# Stepwise editing of a minibinder against a bacterial L,D-TPase catalytic domain-containing protein

The target was a bacterial L,D-TPase catalytic domain-containing protein.

Target sequence: MKLLRLCLLLVAIAGPVQLRAQGQPWLLVDTHSATLSVIQDGRVRVRFGDIAIGRGGVTRLRVRDDDATPLGTFHIAWINNHSPFHRFFGLDYPNPTYAWRAFDHNLIGPDTLRRILRGVRDQDHPPQDTPLGGDLGIHGLGDANPWIHRHLNWTRGCIALTNRQIDTLSPWVHIGTTVVVR

Starting minibinder sequence: MSKLSPEELRKKFKEYQEKFFKAEQKYRKYVNENIGKGLTEEDFQKAYERYLRELDKIKRNFLEEVL

Co-folded model of the target and the binder:
């Protein structure tokens, strides 16, 4: 008769652990809804609407001058806070997936492929001057027409925000920040 | 340095693509098994973050194999 009950004390102390962000923030560019979200520890911290992408639409195989925004997973490889577009956050495009697709399609040779892969491995920054093009990123408007931005995909493949939006985004972004373009 | 032939590079790339596909299937399986079981959007996004880290590890290992 009578089981000895050991009542465990409830977890009493819930500190505001949410204020100590442990995960790196990452960016989700949703080309269907035209949004860019900052996500950290599974939560949307900021979301911007009315982004613009390349006038060539989206692609999974890109070459220089096709004006298309590449779908996939990238990282911020450089930051220019004195850009003609106000701020520019450069992507590590071409990434290994894009380099291999181009190689598979005979658009680049093995030496160009290795040059891209070495740039990614050694500097987290592939060459920007291959037949795949480069200089893709997330940027503001600079002096570009805001009406055009709201109504058209107008870039050569970059992801455009307003100047205010990219200023709000800037504190979340560092070299290595993951960018998913879907 | 010894260079892989174009055929050897394509073989290594196919292995890399298979690892990416398997990582994606693992994430999709997690979502399918847990949808409707009280997990939040936040829980699914955290699982996505783990998946992204796995992809990065697969990329790094691949680069060491071919360079």

All structures and binding effects were computed predictions, not measurements.

## Step 1. Y16E and E42L

Together, Y16E and E42L greatly reduced predicted binding, and the starting design remained the current lead. Binder Y16, in helix 1, had only grazed target P96 and T97, while binder E42, in helix 2, had rested against target G42 and formed a salt bridge with R43. The variant could not be placed reliably on the target. Leucine cannot pair with arginine, and glutamate put a charge where an aromatic ring had been, so either edit could have been responsible.

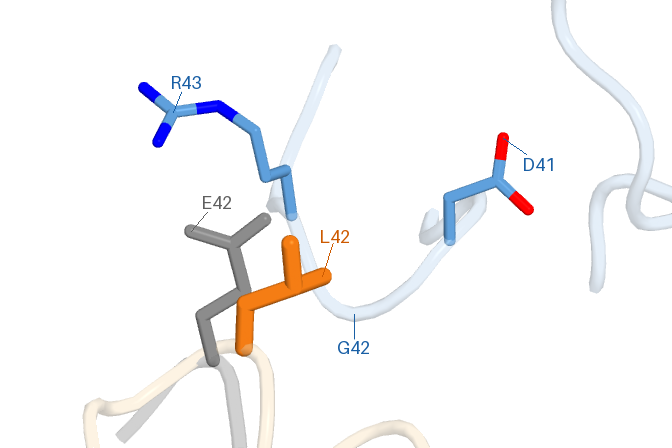
E42L near target D41, G42 and R43, with the variant overlaid on the earlier pose (old side chain gray, new side chain orange, target residues blue). The close-ups each come from a single predicted structure, whose polar contacts are dashed; the description keeps to bonds found in a majority of the models.

## Step 2. Y48N

Predicted binding was reduced by Y48N, in helix 2, and the edit was dropped. The tyrosine had lain against W26 on a target strand, whereas the variant had no dependable bound arrangement. The small, polar asparagine probably could not replace the broad surface that a ring offers to tryptophan.

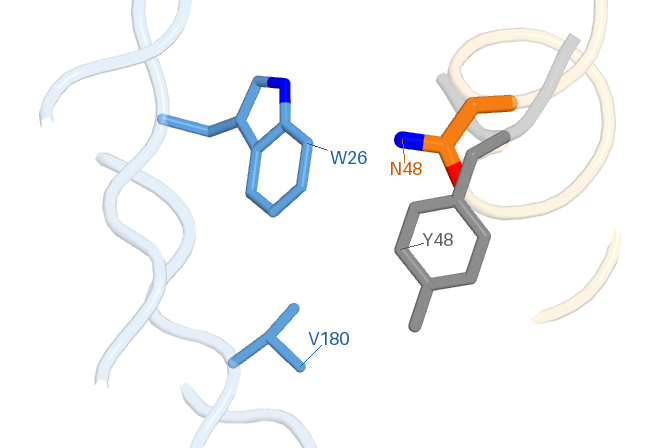
Y48N overlaid on the earlier pose, beside target W26 and V180.

## Step 3. Q45N

Q45N, also in helix 2, greatly improved predicted binding and gave the new current lead. The glutamine had touched target G42. Asparagine kept that contact, added one with target I39 and hydrogen-bonded to the G42 backbone. Glycine leaves its backbone accessible, and an amide on a shorter stem apparently met it at a better distance.

Elsewhere, binder E41 gained a salt bridge with target R47, binder Y48 reached target V180 and binder R10 met target W100, while binder L9 left target F103. Part of the benefit may therefore have come from a better seating of both helices.

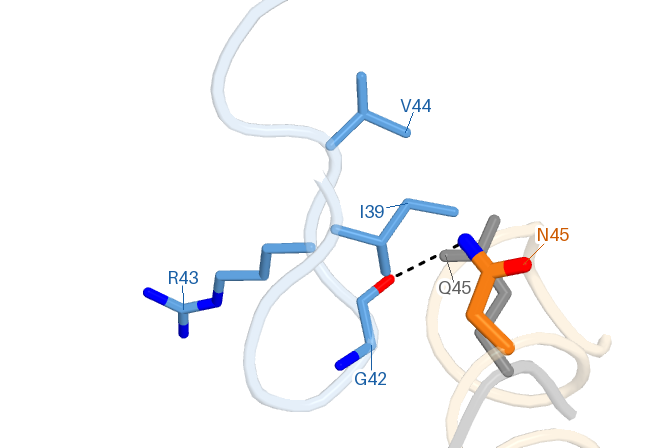
Q45N with target I39, G42, R43 and V44.

## Step 4. R10E and F13R

With R10E and F13R in helix 1, predicted binding was sharply reduced, and neither edit was kept. Binder R10 had leaned on target W100 and F103, and binder F13 on W100. No trustworthy complex emerged for the variant. Reversing one charge and replacing a ring with another charge plausibly disrupted the fit to this aromatic patch, although the step did not separate the two effects.

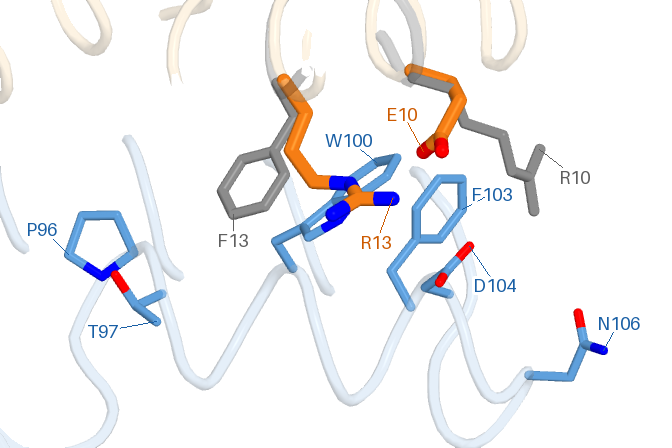
R10E and F13R superimposed on the earlier pose, near target P96, W100, F103 and D104.

## Step 5. E49Q and L67F

Combining E49Q with L67F strongly reduced predicted binding, so the current lead stood. Binder E49, in helix 2, had hydrogen-bonded to target W26 and the backbone of D41 and G42, despite the like charge of D41. Binder L67, at the C terminus, had nestled against target L117, R118 and R121. The variant's placement was uncertain. Glutamine exchanges an acceptor oxygen for a donor group, which may have upset the hydrogen bonds, but the bulkier phenylalanine could also have fitted poorly.

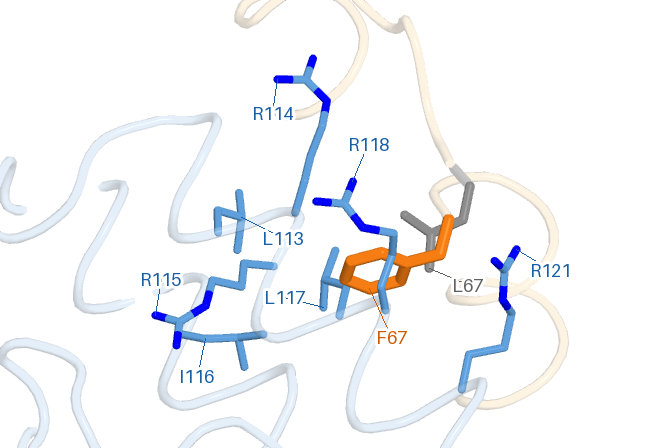
L67F overlaid on the earlier pose, with target residues including L117, R118 and R121.

## Step 6. K3A and P6I

Predicted binding improved with K3A and P6I, and both were carried forward. Binder K3, in the N-terminal loop, had only skimmed target D111 and R114, whereas alanine settled against R114. In helix 1, binder P6 had scarcely reached target F103, whereas isoleucine engaged both F103 and P110. Binder L9 also gained target L113, while binder R10 lost target F103.

A branched hydrocarbon suits this nonpolar surface, and removing a lysine near an arginine may have eased repulsion. Neither edit could be credited alone.

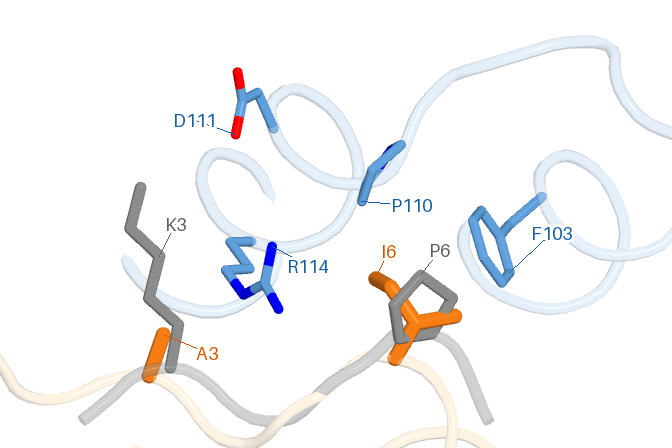
K3A and P6I with target F103, P110, D111 and R114.

## Step 7. F20R and K59E

The pair F20R and K59E improved predicted binding and joined the current lead. Binder position 20, in helix 1, brushed target T97 both before and after, and binder position 59, in helix 2, stayed against target P96. The contacts thus did not explain the gain. Replacing a little-used hydrophobic ring or shifting the local charge balance might have helped.

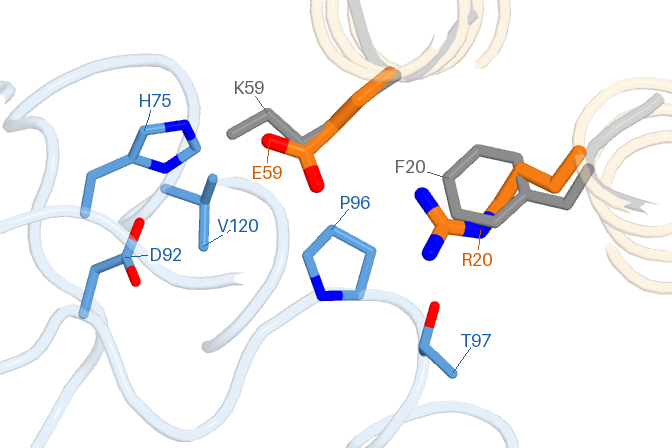
F20R and K59E with target H75, D92, P96, T97 and V120.

## Step 8. K46R and L55W

When K46R and L55W were made in helix 2, predicted binding was reduced, and both were discarded. Binder R46 kept the lysine's contact with target D41 and added a hydrogen bond to its backbone, but lay close to the positively charged target R43. Binder W55 pressed on target T73 and H75, where leucine had hardly reached T73. Hydrogen bonds also appeared from binder R20 to target T97 and from binder E49 to the target D41 backbone. Charge repulsion or the cost of accommodating tryptophan may have outweighed these additions.

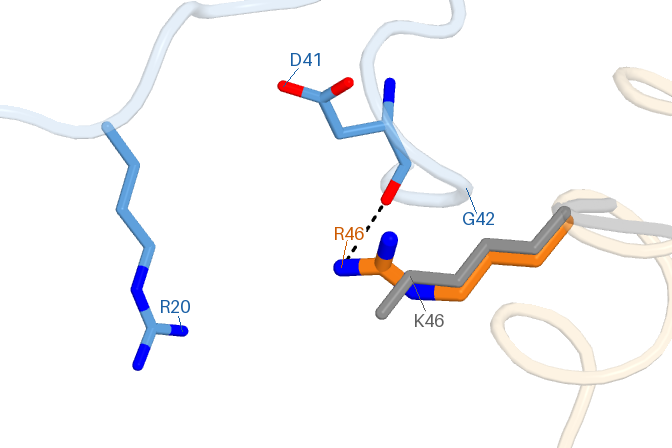
K46R beside target D41 and G42.

## Step 9. Y48F

Y48F left predicted binding essentially unchanged and was not adopted. Phenylalanine covered target W26 and V180 just as tyrosine had. Set against the loss with asparagine in step 2, this suggested that the ring mattered at binder position 48 and the hydroxyl was dispensable.

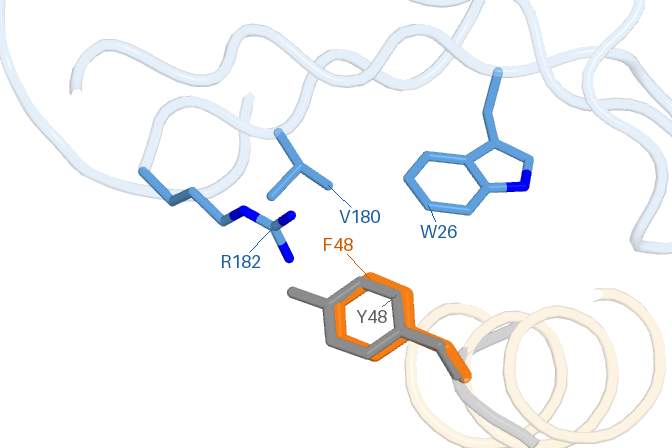
Y48F with target W26, V180 and R182.

## Step 10. L67E

Predicted binding was about the same after L67E, so the current lead kept its leucine. That residue had contacted target L117, R118 and R121, with a hydrogen bond from its own backbone to R121. Glutamate retained only a glancing contact with R121. Target L117 also lost binder L63 but gained binder L9. Either the terminal contacts contributed little, or the rearrangement made up for them.

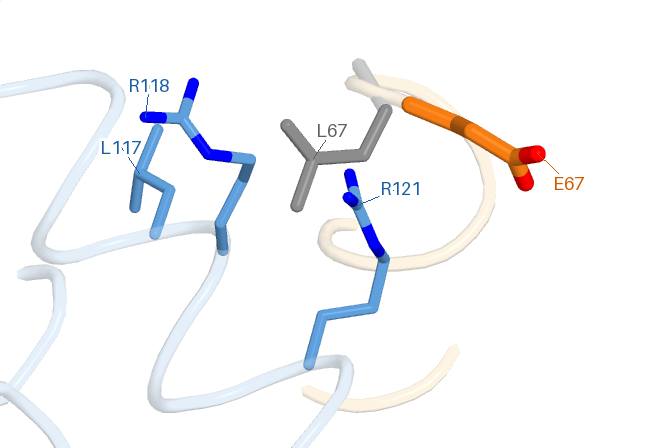
L67E with target L117, R118 and R121.

## Step 11. L67M

L67M made no appreciable difference to predicted binding and was not retained. The flexible, nonpolar methionine lay along target R118 and R121 but lacked leucine's contact with L117 and its backbone hydrogen bond. Binder E49 gained a hydrogen bond to the target D41 backbone. Tolerance of both glutamate and methionine at the terminus made E49Q the likelier cause of the loss in step 5, although phenylalanine was never tested alone.

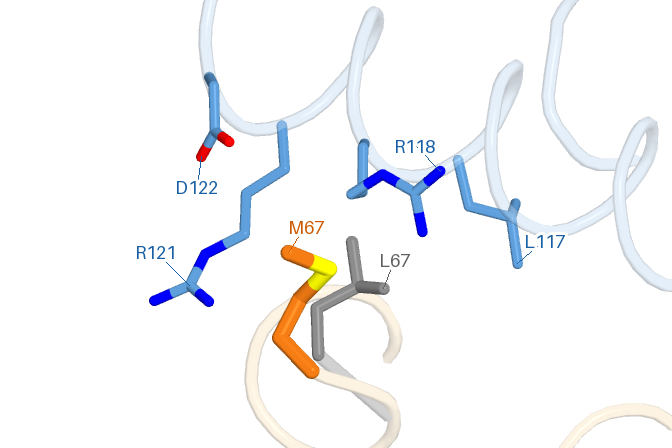
L67M with target L117, R118, R121 and D122.

## Step 12. R10V

After R10V, in helix 1, predicted binding was effectively unchanged, and the current lead stood. In that lead, binder R10 once again touched target F103 as well as W100, and valine preserved both contacts. The arginine therefore seemed to supply mainly packing surface, with little need for its charge.

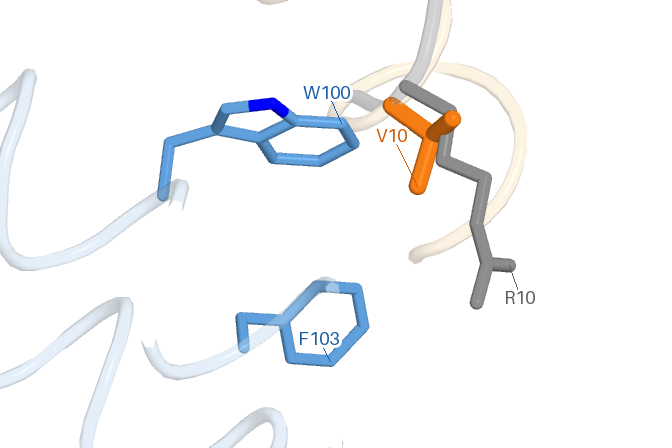
R10V with target W100 and F103.

## Step 13. I6R and E42L

I6R with E42L reduced predicted binding, and the pair was rejected. Binder R6 still met target F103 and formed a hydrogen bond with N106, but gave up isoleucine's contact with P110. Binder L42 sat against target G42 and R43, as glutamate had. The cost could have come from lost nonpolar contact at position 6 or from removing a negative charge beside target R43. As in step 1, the effect of E42L was not isolated.

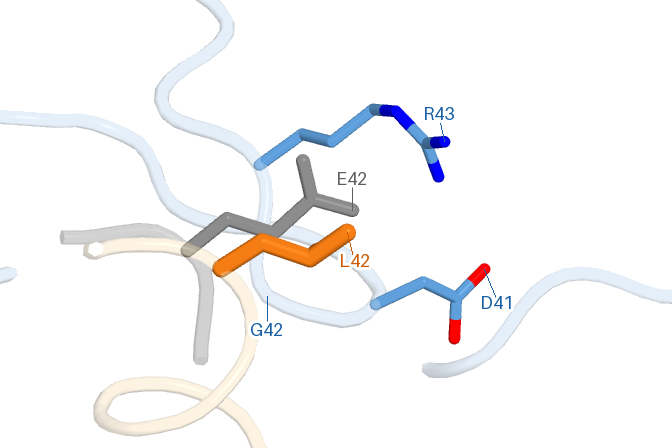
E42L with target D41, G42 and R43.

## Step 14. E59W

The helix 2 edit E59W greatly reduced predicted binding and was set aside. Tryptophan kept glutamate's contact with target P96 and extended to V120, but the contacts of binder helix 1 shifted. Binder F13 lost target P96 and L113 and gained T97, binder L9 exchanged target L113 for W100, and binder I6 picked up target R114. The large ring probably crowded helix 1 out of a better fit, which the slimmer lysine and glutamate could allow.

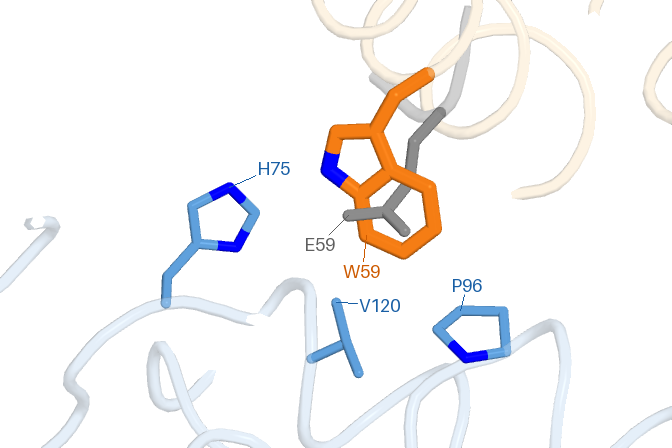
E59W with target H75, P96 and V120.

## Step 15. F13R

On its own, F13R severely reduced predicted binding, and the phenylalanine was retained. Its ring had sat among target P96, W100, L113 and L117. Arginine kept only W100 of these and formed a salt bridge with target D104. Binder L9 and F62 gained target W100, but binder L9, R10 and Y48 lost target L113, W100 and V180, respectively.

A salt bridge apparently could not compensate for vacating this hydrophobic patch. The edit might also have sufficed to cause the loss in step 4.

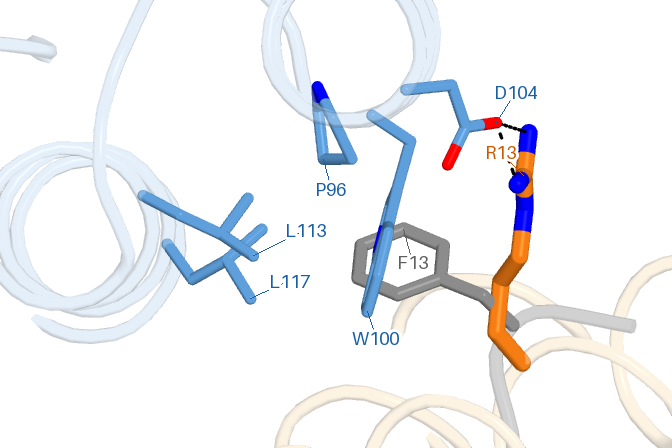
F13R with target P96, W100, D104, L113 and L117.

## Step 16. I6E and L9K

Predicted binding was greatly reduced by I6E and L9K, and the current lead stayed as it was. In helix 1, binder I6 had covered target F103 and P110, and binder L9 had met target L113. The variant yielded no reliable binding geometry. Charged groups are costly to remove from water, so both probably suited this nonpolar surface poorly, though their separate effects were unknown.

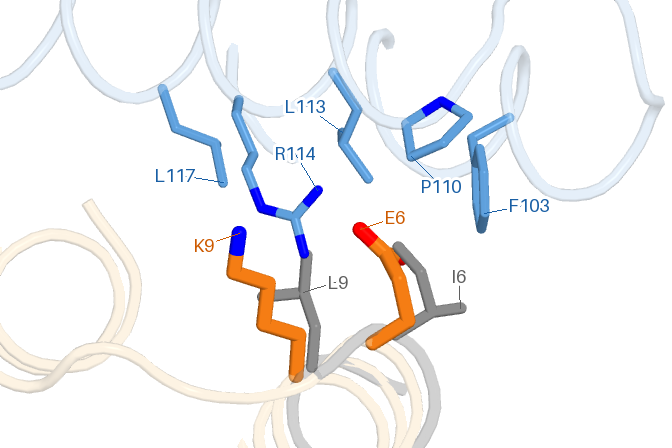
I6E and L9K superimposed on the earlier pose, near target F103, P110 and L113.

## Final design and preferences of the target

The best design was the one reached in step 7. It carried K3A, P6I, F20R, Q45N and K59E, its interface was modelled with confidence, and its predicted binding was greatly improved over the start.

Final sequence: MSALSIEELRKKFKEYQEKRFKAEQKYRKYVNENIGKGLTEEDFNKAYERYLRELDKIERNFLEEVL

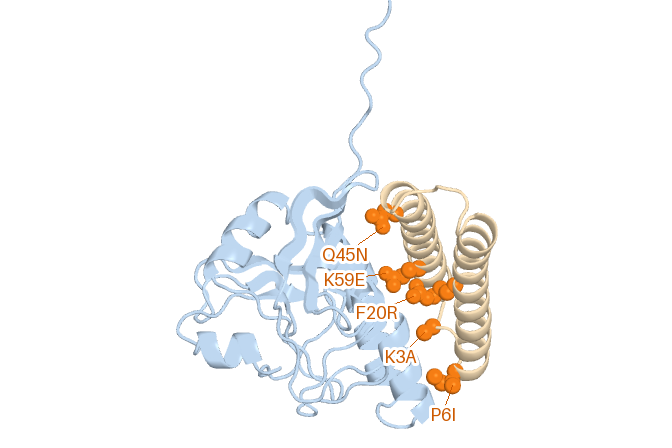
The final complex, with the target in pale blue, the binder in pale orange and side chains that differ from the start as orange spheres.

Against the target's helices, the predictions favored nonpolar binder side chains. The clearest case was binder F13, set among target P96, W100, L113 and L117. Paired edits also supported hydrophobic residues at binder positions 6 and 9, facing target F103, P110 and L113. Binder F62 and L63 extended this surface but were never edited.

Against the target's strands and D41–G42 loop, the predictions favored a short amide at binder position 45, able to bond to the backbone, and an aromatic ring at position 48, lying beside L52 on target W26 and V180. Binder glutamates 41, 42 and 49 completed this patch, though none was tested alone. Binder positions 10 and 67 tolerated some substitution.

The predictions disfavored charge in place of the hydrophobic residues of helix 1, a small polar residue at position 48 and a bulky ring at position 59. They favored preserving the fit at both patches, since a new salt bridge or a larger side chain did not make up for disturbed packing.